Variants of an antibody Fv against a halobacterial HEPN domain protein

The starting design was an antibody Fv modelled against a HEPN domain-containing protein from Halobacteria, with both chains resting on a patch of target loops and neighboring helices. All structures and binding effects described here are model predictions, and experiments might show something different.

Target sequence: MDNSSIEDTLDAVLAEFRIGSGRPETGLEVDDPALLQLRKSCRMLETVRSLQKQNGYYTVIIEASFASIERSIQFYLRENGYIRDGEFVDHRKVYELGENAALYGTDFKEKLVQLWENNRSRTYYREGVGTEENARLMVDLAEQIHRHILQLASRSHECICSGD

Starting design: VH: QVQLVQSGAEVKKPGASVKVSCKASGYTFDDYIMHWVRQAPGQGLEWMGRIAPYTGHTKYAPRLQDRVTMTRDTSTSTVYMELSSLRSEDTAVYYCARIDFKPTLQNYWGQGTTVTVSS VL: DVVMTQSPLSLPVTLGQPASISCKSSQSLLRLSGNSYLNWFQQRPGQSPRRLIYEASKRDSGVPDRFSGSGSGTDFTLKISRVEAEDVGVYYCMQFVVQRVTFGQGTRLEIK

This is the structural model for those sequences.
């Protein structure tokens, strides 16, 4: 049985995700599923800040900013028992649960959902194209949400966002 | 129709434990946080803690965290509050409550369970 | 933990006159939306508590318009424009931070 180089690589990827034998990313070696979401959000924010310095990459910056926002919200939700360990929660449900957890009110939740839907259905998957100003504002929003959630959870000392 | 039905009154000696139950009906049990609040005679409301039935996660008032345990049984839609090392000042009416702050969800309180600790 | 301080703790009021209850929080109750997550509860004699006001100023369904809430951040007020006999009871402010709940000490309203 002969596998192509692509098939061999696919098999190796699948095996590695099953086994997880490689060295984990520095700063993400935590047993706490909620804290892991927080630190993943931190890494996404560091990445988008770095990309901002390079001019362009607006679609990638926007997508990573959405991922950071969702990770920050999921951190809070898991920390407070709204999501089981290992459970998948779709994007709309995450925003609904954030309102249930008193992170924000109904109007804010509806704006977040609208923002996400416009990006997914228009910018990322359809005809829309991210602009420099869209990317800048998305990073600002993601940073502000992240900081606020850290303050609410009294977990600022657990964050790894400080640029090291 | 949402209902929270609590177990009956209890009389205990100092140093004993008490376990109060609260059976929920009329809504999806796992979807809402359940709180426990007590009220000593002639006193105000004191929050004891809460449990997220979906995950079993708990948070307790710092004054009580060494003595209180909250659990749930999802198969019977029931939450439990156990308070150990009882003292006379633990004499109170104990409420379970589904406390919400959203405009579309009302707050629901159990009928209360009187726990008397004779000293 | 967040400390909620009410004043006055006892409030005798003449029927038909206004009443005002203050609640102060040791830390801000503001959330991302700019709303303050401060609730007011009423407990009539022999009854379980009932929510009157949510998000500092919004009346719950079925609550008479003589009840109003105001304030933001750390300082909040419940007002009753014209006290009625059915308003006798204890009023509590309640906050919700990090999924922890704290009540104020309660204000006992009595007709005098």
């Amino acid at each position: 049985m002969d596998n192509s180089s692509i098939e061999d690589t696919l098999d190796a990827v699948l095996a590695e995700f099953r086994i997880g034998s490689g060295r984990p990313e520095t700063g993400l070696e935590v047993d706490d599923p909620a804290l892991l979401q927080l630190r993943k959000s931190c890494r996404m924010l560091e990445t988008v800040r770095s990309l901002q310095k390079q001019n362009g990459y607006y679609t990638v910056i926007i997508e990573a900013s959405f991922a950071s926002i969702e990770r920050s919200i999921q951190f809070y939700l898991r920390e407070n028992g709204y999501i089981r360990d290992g459970e998948f929660v779709d994007h709309r449900k995450v925003y609904e649960l954030g309102e249930n957890a008193a992170l924000y009110g109904t109007d804010f939740k509806e704006k977040l959902v609208q923002l996400w839907e416009n990006n997914r259905s228009r910018t990322y998957y359809r005809e829309g194209v991210g602009t420099e100003e869209n990317a800048r504002l998305m990073v600002d929003l993601a940073e502000q949400i992240h900081r606020h959630i850290l303050q609410l959870a009294s977990r600022s000392h657990e964050c790894i966002c400080s640029g090291d | 129709q949402v209902q929270l039905v609590q177990s009956g009154a209890e009389v205990k000696k100092p140093g004993a434990s008490v376990k109060v139950s609260c059976k929920a009906s009329g809504y999806t049990f796992d979807d809402y946080i359940m709180h426990w609040v007590r009220q000593a005679p002639g006193q105000g409301l004191e929050w004891m803690g809460r449990i997220a039935p979906y995950t079993g996660h708990t948070k307790y008032a710092p004054r009580l965290q060494d003595r209180v345990t909250m659990t749930r049984d999802t198969s019977t839609s029931t939450v439990y509050m156990e308070l150990s090392s009882l003292r006379s000042e633990d004499t109170a009416v104990y409420y379970c409550a589904r406390i919400d702050f959203k405009p579309t969800l009302q707050n629901y309180w159990g009928q209360g369970t009187t726990v008397t600790v004779s000293s | 933990d967040v400390v909620m301080t009410q004043s006055p703790l006892s409030l005798p009021v003449t029927l038909g006159q206004p009443a005002s209850i203050s609640c102060k929080s040791s830390q801000s109750l503001l959330r991302l939306s700019g709303n303050s997550y401060l609730n007011w509860f009423q407990q009539r004699p022999g009854q379980s508590p009932r929510r009157l006001i949510y998000e500092a100023s919004k009346r719950d369904s079925g609550v008479p318009d003589r009840f109003s809430g105001s304030g933001s951040g750390t300082d909040f007020t419940l007002k009753i424009s014209r006290v009625e006999a059915e308003d006798v009871g204890v009023y509590y402010c309640m906050q919700f931070v990090v999924q922890r709940v704290t009540f104020g000490q309660g204000t006992r309203l009595e007709i005098k």

Numbering is sequential along each chain. Binder residues carry the prefix H: (heavy) or L: (light), and target residues have none. CDR-H2 lay along N80 to E87, CDR-H3 met E99 to A102, CDR-L3 touched A102, and CDR-L1 covered the A102 to G105 loop and nearby F108, H148 and L152. Each candidate carried one change and was compared with its parent, the best design up to that point.

The first candidate was L:R31N, in CDR-L1, where the arginine had hydrogen bonded to the A102 backbone and leaned on L152. The change was predicted to improve binding and was carried forward. The asparagine lay against L103, and L:Q99 gained contact with Y76. A shorter, uncharged side chain may have let the light chain settle more comfortably on this largely nonpolar surface.

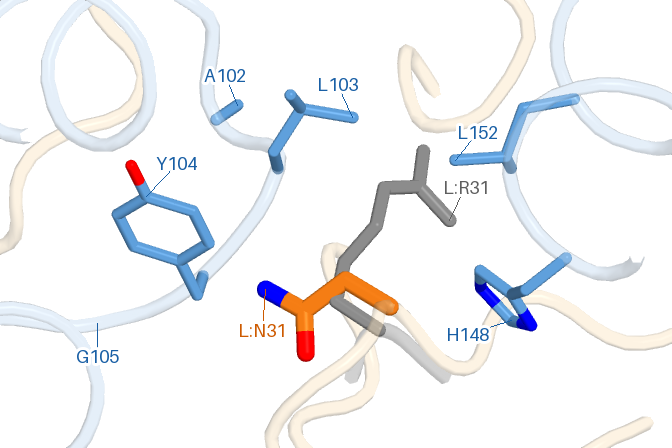
L:R31N near A102 to G105, H148 and L152, with the old side chain gray, the new one orange and target residues blue. In every panel, a dashed line is a polar contact in that particular model; some don't hold up in repeat predictions, and the text doesn't count them.

H:T55N replaced a CDR-H2 threonine that hydrogen bonded to the G81 backbone and rested against G81 and R84. The calculation strongly disfavored it. Asparagine only grazed those residues, and neighboring H:Y54 lost its backbone bond to R84 and its hold on E87. The compact, branched threonine probably positioned this whole turn.

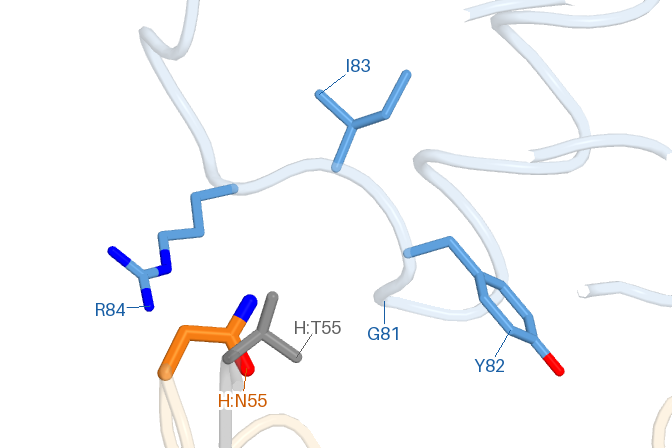
H:T55N beside G81, Y82, I83 and R84.

L:S33H altered a CDR-L1 serine that sat against Y104 and F108 and bonded to the G105 backbone. This candidate ranked lower than the parent. Histidine kept those contacts, but L:N31 and L:L32 lost interactions with L103, and L:L32 left I145. New hydrogen bonds to H148 and A102 apparently did not make up for the way the larger ring disturbed the loop.

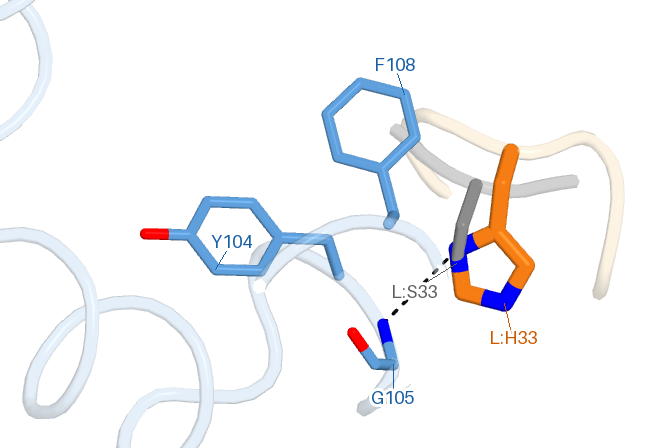
L:S33H with Y104, G105 and F108.

L:Y37L exchanged a CDR-L1 tyrosine that, in the parent, rested on A102. It was predicted to be beneficial, and this candidate became the parent. Leucine also rested on A102, so the contacts did not explain the gain.

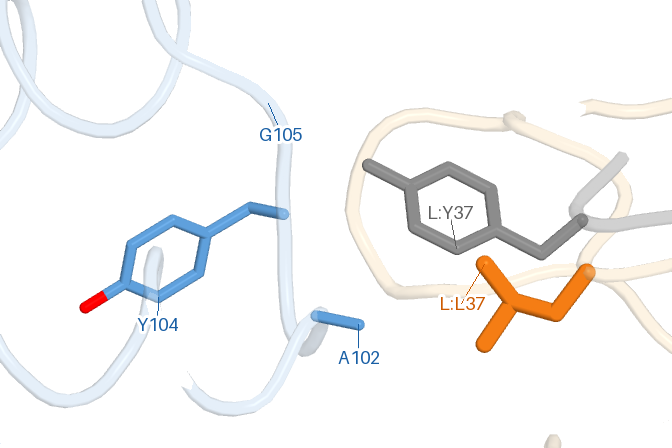
L:Y37L next to A102, Y104 and G105.

L:L32N changed a CDR-L1 leucine that lay among L103, Y104, F108, I145, H148 and I149, its backbone hydrogen bonded to that of L103. The change was predicted to be severely damaging. The variant could not be placed reliably on the target, leaving its contacts unknown. A polar amide is costly to bury and was probably a poor substitute for leucine in this hydrophobic pocket.

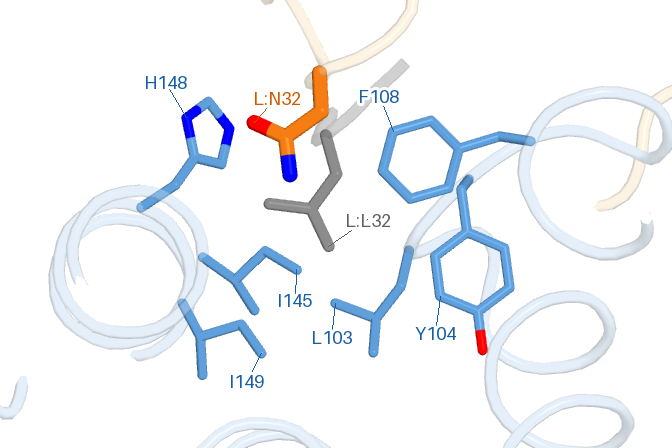
L:L32N laid onto the parent's pose, among L103, Y104, F108, I145, H148 and I149.

In CDR-L3, L:Q99H replaced a glutamine that touched Y76 and N80 and hydrogen bonded to Y82 and the A101 backbone. The predicted effect was neutral, and the parent was kept. Histidine stayed against Y76 and N80 without the hydrogen bonds, suggesting that they added little net stability.

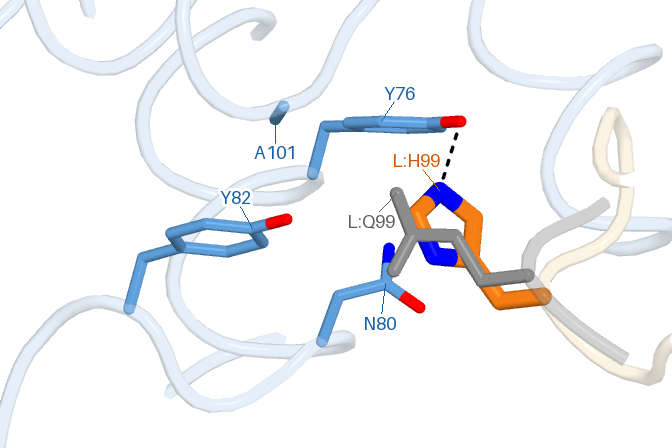
L:Q99H with Y76, N80, Y82 and A101.

H:A52G removed the methyl group of a CDR-H2 alanine that only brushed G81. It ranked far lower, and no dependable binding pose emerged. So light a contact did not account for the loss. Glycine may have made the loop too flexible or removed internal support for H:Y54 and H:T55.

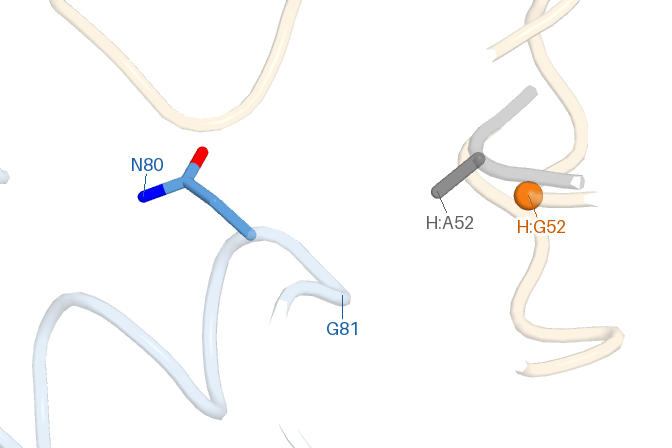
H:A52G near N80 and G81.

Further along CDR-H2, H:H57Q replaced a histidine that bonded to the E79 backbone and lay against N80 and G81. The calculation had no clear preference, and the change was not adopted. Glutamine kept these contacts and added bonds to the R78 and G81 backbones, while H:K59 traded its bond to N80 for one to the E79 backbone. Additional hydrogen bonds may have gained little because they replaced bonds to water.

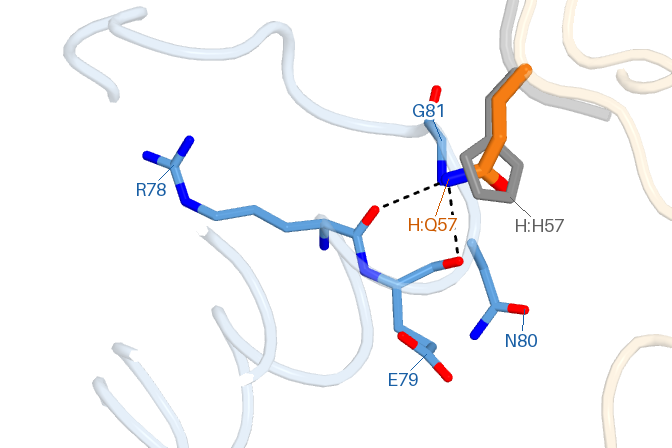
H:H57Q alongside R78, E79, N80 and G81.

L:N31M changed the asparagine introduced earlier, which in the current parent touched L103, bonded to the A102 backbone and used its own backbone to bond to H148. Methionine was predicted to impair binding. It lay on L103 and Y104 without those bonds, and L:L32 lost contact with I149. Like arginine, it may have been too long for this position.

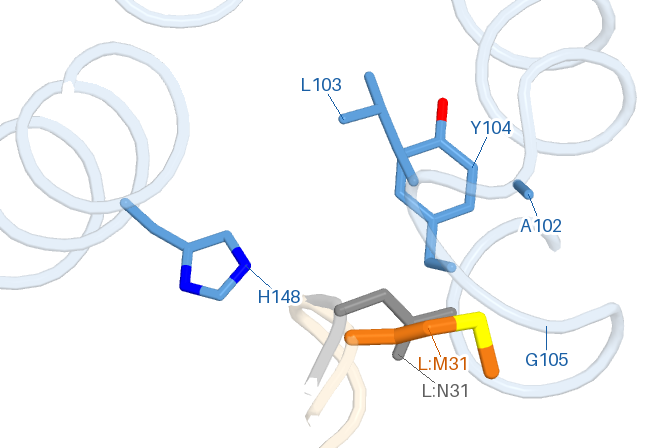
L:N31M with A102 to G105 and H148.

L:F96G removed a CDR-L3 ring that made only glancing contact with A102. It was predicted to be tolerated, with no advantage, so the parent stood. Glycine had no lasting contact with the target, and L:Q99 lost its contact with Y76 and its bonds to Y82 and A101. Neither the ring nor those bonds appeared essential.

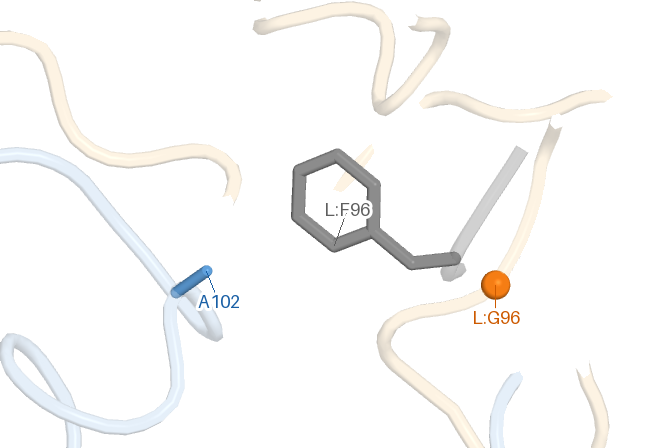
L:F96G near A102.

L:N31D put a carboxylate in place of the amide at the position contacting A102, L103 and H148. The candidate ranked about level with the parent and was not retained. Aspartate lay on L103 and Y104 and lost the hydrogen bonds, much as methionine had. This suggested that a short, polar side chain mattered more here than those particular bonds.

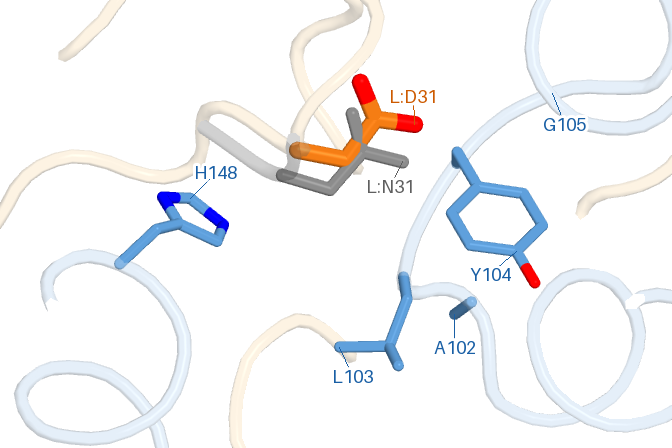
L:N31D with A102 to G105 and H148.

In CDR-H3, H:F101V shortened a phenylalanine that rested on A102. The change was predicted to be neutral and was left out. Valine made no persistent target contact, and H:K59 lost its bond to N80, so the ring probably contributed little.

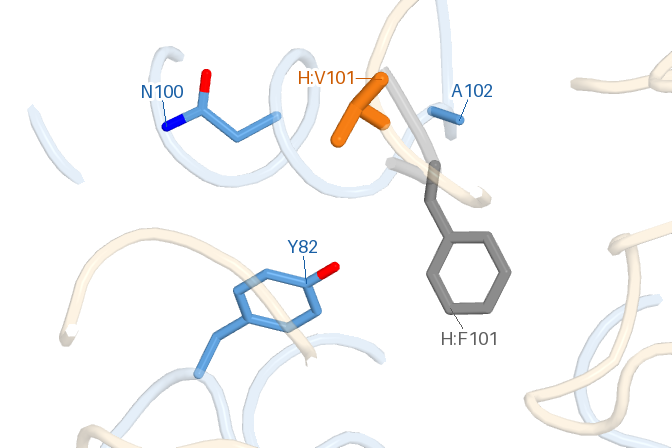
H:F101V near Y82, N100 and A102.

H:H57Y put a larger ring in place of the histidine that bonded to the E79 backbone and touched N80 and G81. It was neither favored nor disfavored by the calculation, and histidine stayed. Tyrosine leaned on E79 and G81 without the hydrogen bond. Together with the glutamine result, this pointed to a permissive position.

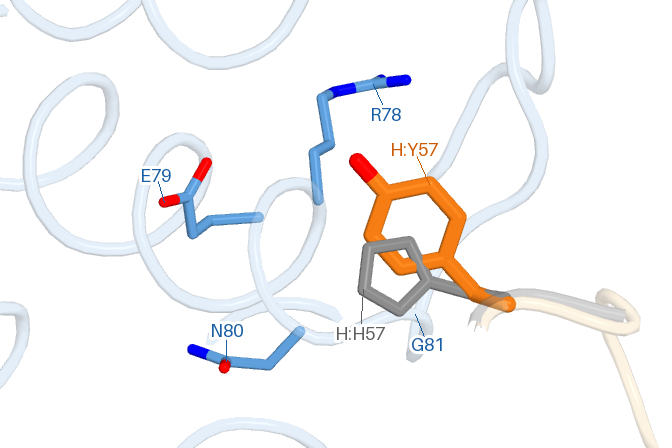
H:H57Y alongside R78, E79, N80 and G81.

L:S33Y introduced tyrosine where serine touched Y104 and F108 and bonded to the G105 backbone. It was predicted to be strongly deleterious. No trustworthy placement on the target was obtained. As with histidine, the likely difficulty was fitting a ring into the space of a serine without displacing CDR-L1.

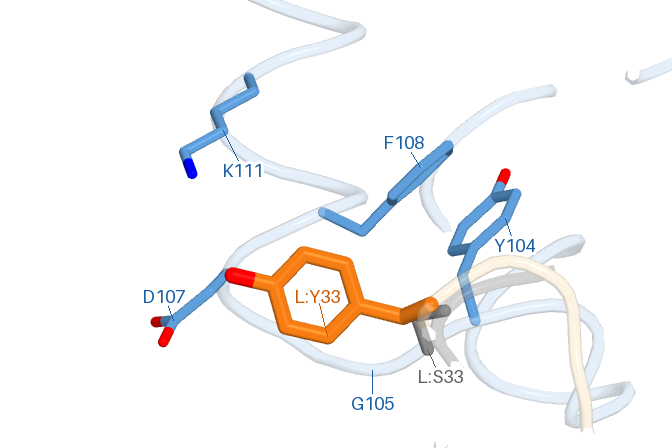
L:S33Y with Y104, G105, D107, F108 and K111.

L:V98N replaced a CDR-L3 valine that lay against L152. The calculation favored this candidate, and it became the parent. Asparagine kept the L152 contact, reached A153 and hydrogen bonded to N80, while its backbone bonded to Y76. L:L37 lost contact with A102, and L:Q99 with Y76 and A101. The amide seemed to suit a boundary between nonpolar and polar surface well enough to outweigh those losses.

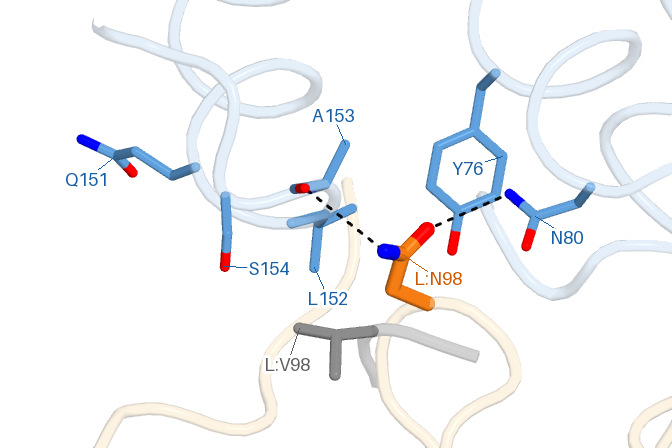
L:V98N among Y76, N80 and Q151 to S154.

L:L30M changed a CDR-L1 leucine that engaged H148 through a backbone hydrogen bond. Predicted binding was essentially unchanged, and the parent was kept. Methionine preserved the bond, and L:L37 regained contact with A102. A main-chain interaction would be expected to depend little on the side chain.

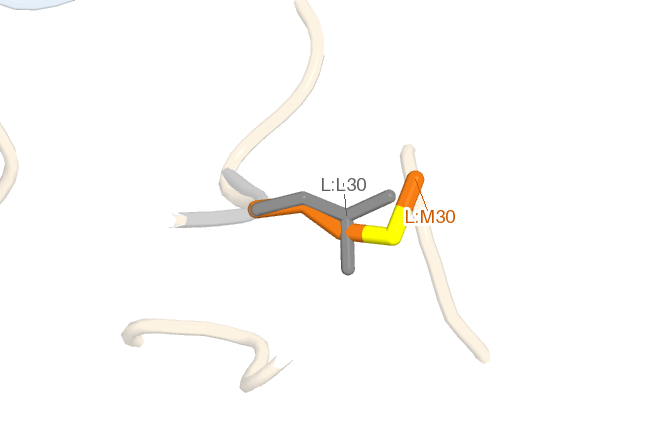
L:L30M, with no target residue near enough to be drawn.

L:S33F put phenylalanine in place of the serine beside Y104, G105 and F108. It was predicted to be deleterious. The ring touched L103, Y104, F108, I145, H148 and I149, the pocket occupied by L:L32 in the parent. The G105 bond disappeared, L:L30 lost its bond to H148, and L:N31 came away from A102 and L103. Although the heavy chain gained some contacts, CDR-L1 had probably shifted into a poorer arrangement to accommodate the ring.

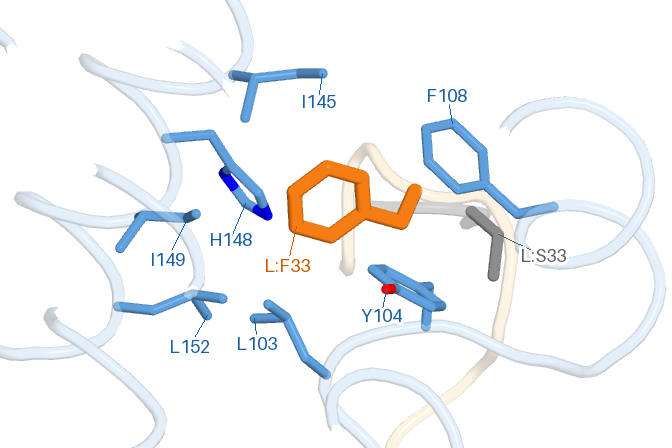
L:S33F among L103, Y104, F108, I145, H148, I149 and L152.

The best design of the series was L:R31N + L:Y37L + L:V98N. It ranked far higher than the starting design, and its interface was predicted with confidence.

Final design: VH: QVQLVQSGAEVKKPGASVKVSCKASGYTFDDYIMHWVRQAPGQGLEWMGRIAPYTGHTKYAPRLQDRVTMTRDTSTSTVYMELSSLRSEDTAVYYCARIDFKPTLQNYWGQGTTVTVSS VL: DVVMTQSPLSLPVTLGQPASISCKSSQSLLNLSGNSLLNWFQQRPGQSPRRLIYEASKRDSGVPDRFSGSGSGTDFTLKISRVEAEDVGVYYCMQFVNQRVTFGQGTRLEIK

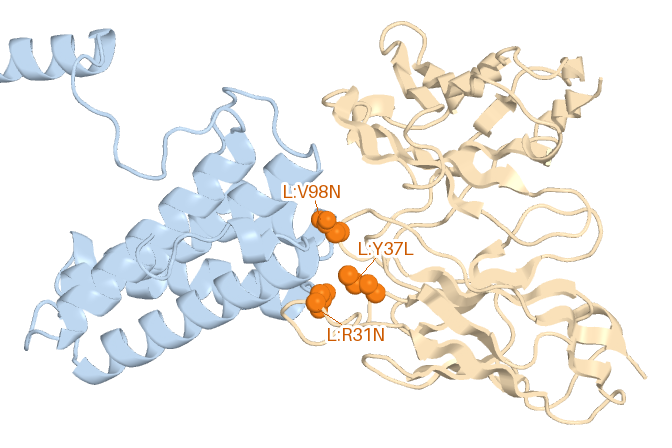
The final complex, with the target pale blue, the binder pale orange and the side chains of L:R31N + L:Y37L + L:V98N as orange spheres.

Against this target, the predictions favored a hydrophobic anchor, L:L32, in the pocket formed by L103, Y104, F108, I145, H148 and I149. They preferred short polar residues on either side of it, namely asparagine or aspartate at L:31 and serine at L:33. Along the N80 to E87 stretch, they favored H:T55 bonded to the G81 backbone and alanine at H:52, with H:Y54, which was never varied, lying on R84 and E87. Asparagine was preferred at L:98, bridging Y76 and N80 to L152 and A153, and leucine ranked above tyrosine at L:37 for reasons that remained unclear.

Positions H:57, H:101, L:30, L:96 and L:99 tolerated the changes tried. The choices to avoid, by these predictions, were a polar residue in the L:32 pocket, long side chains at L:31, rings at L:33, glycine at H:52 and asparagine at H:55. Side chains that preserved the fit of CDR-L1 and CDR-H2 to the target's loops appeared to matter more than additional contacts.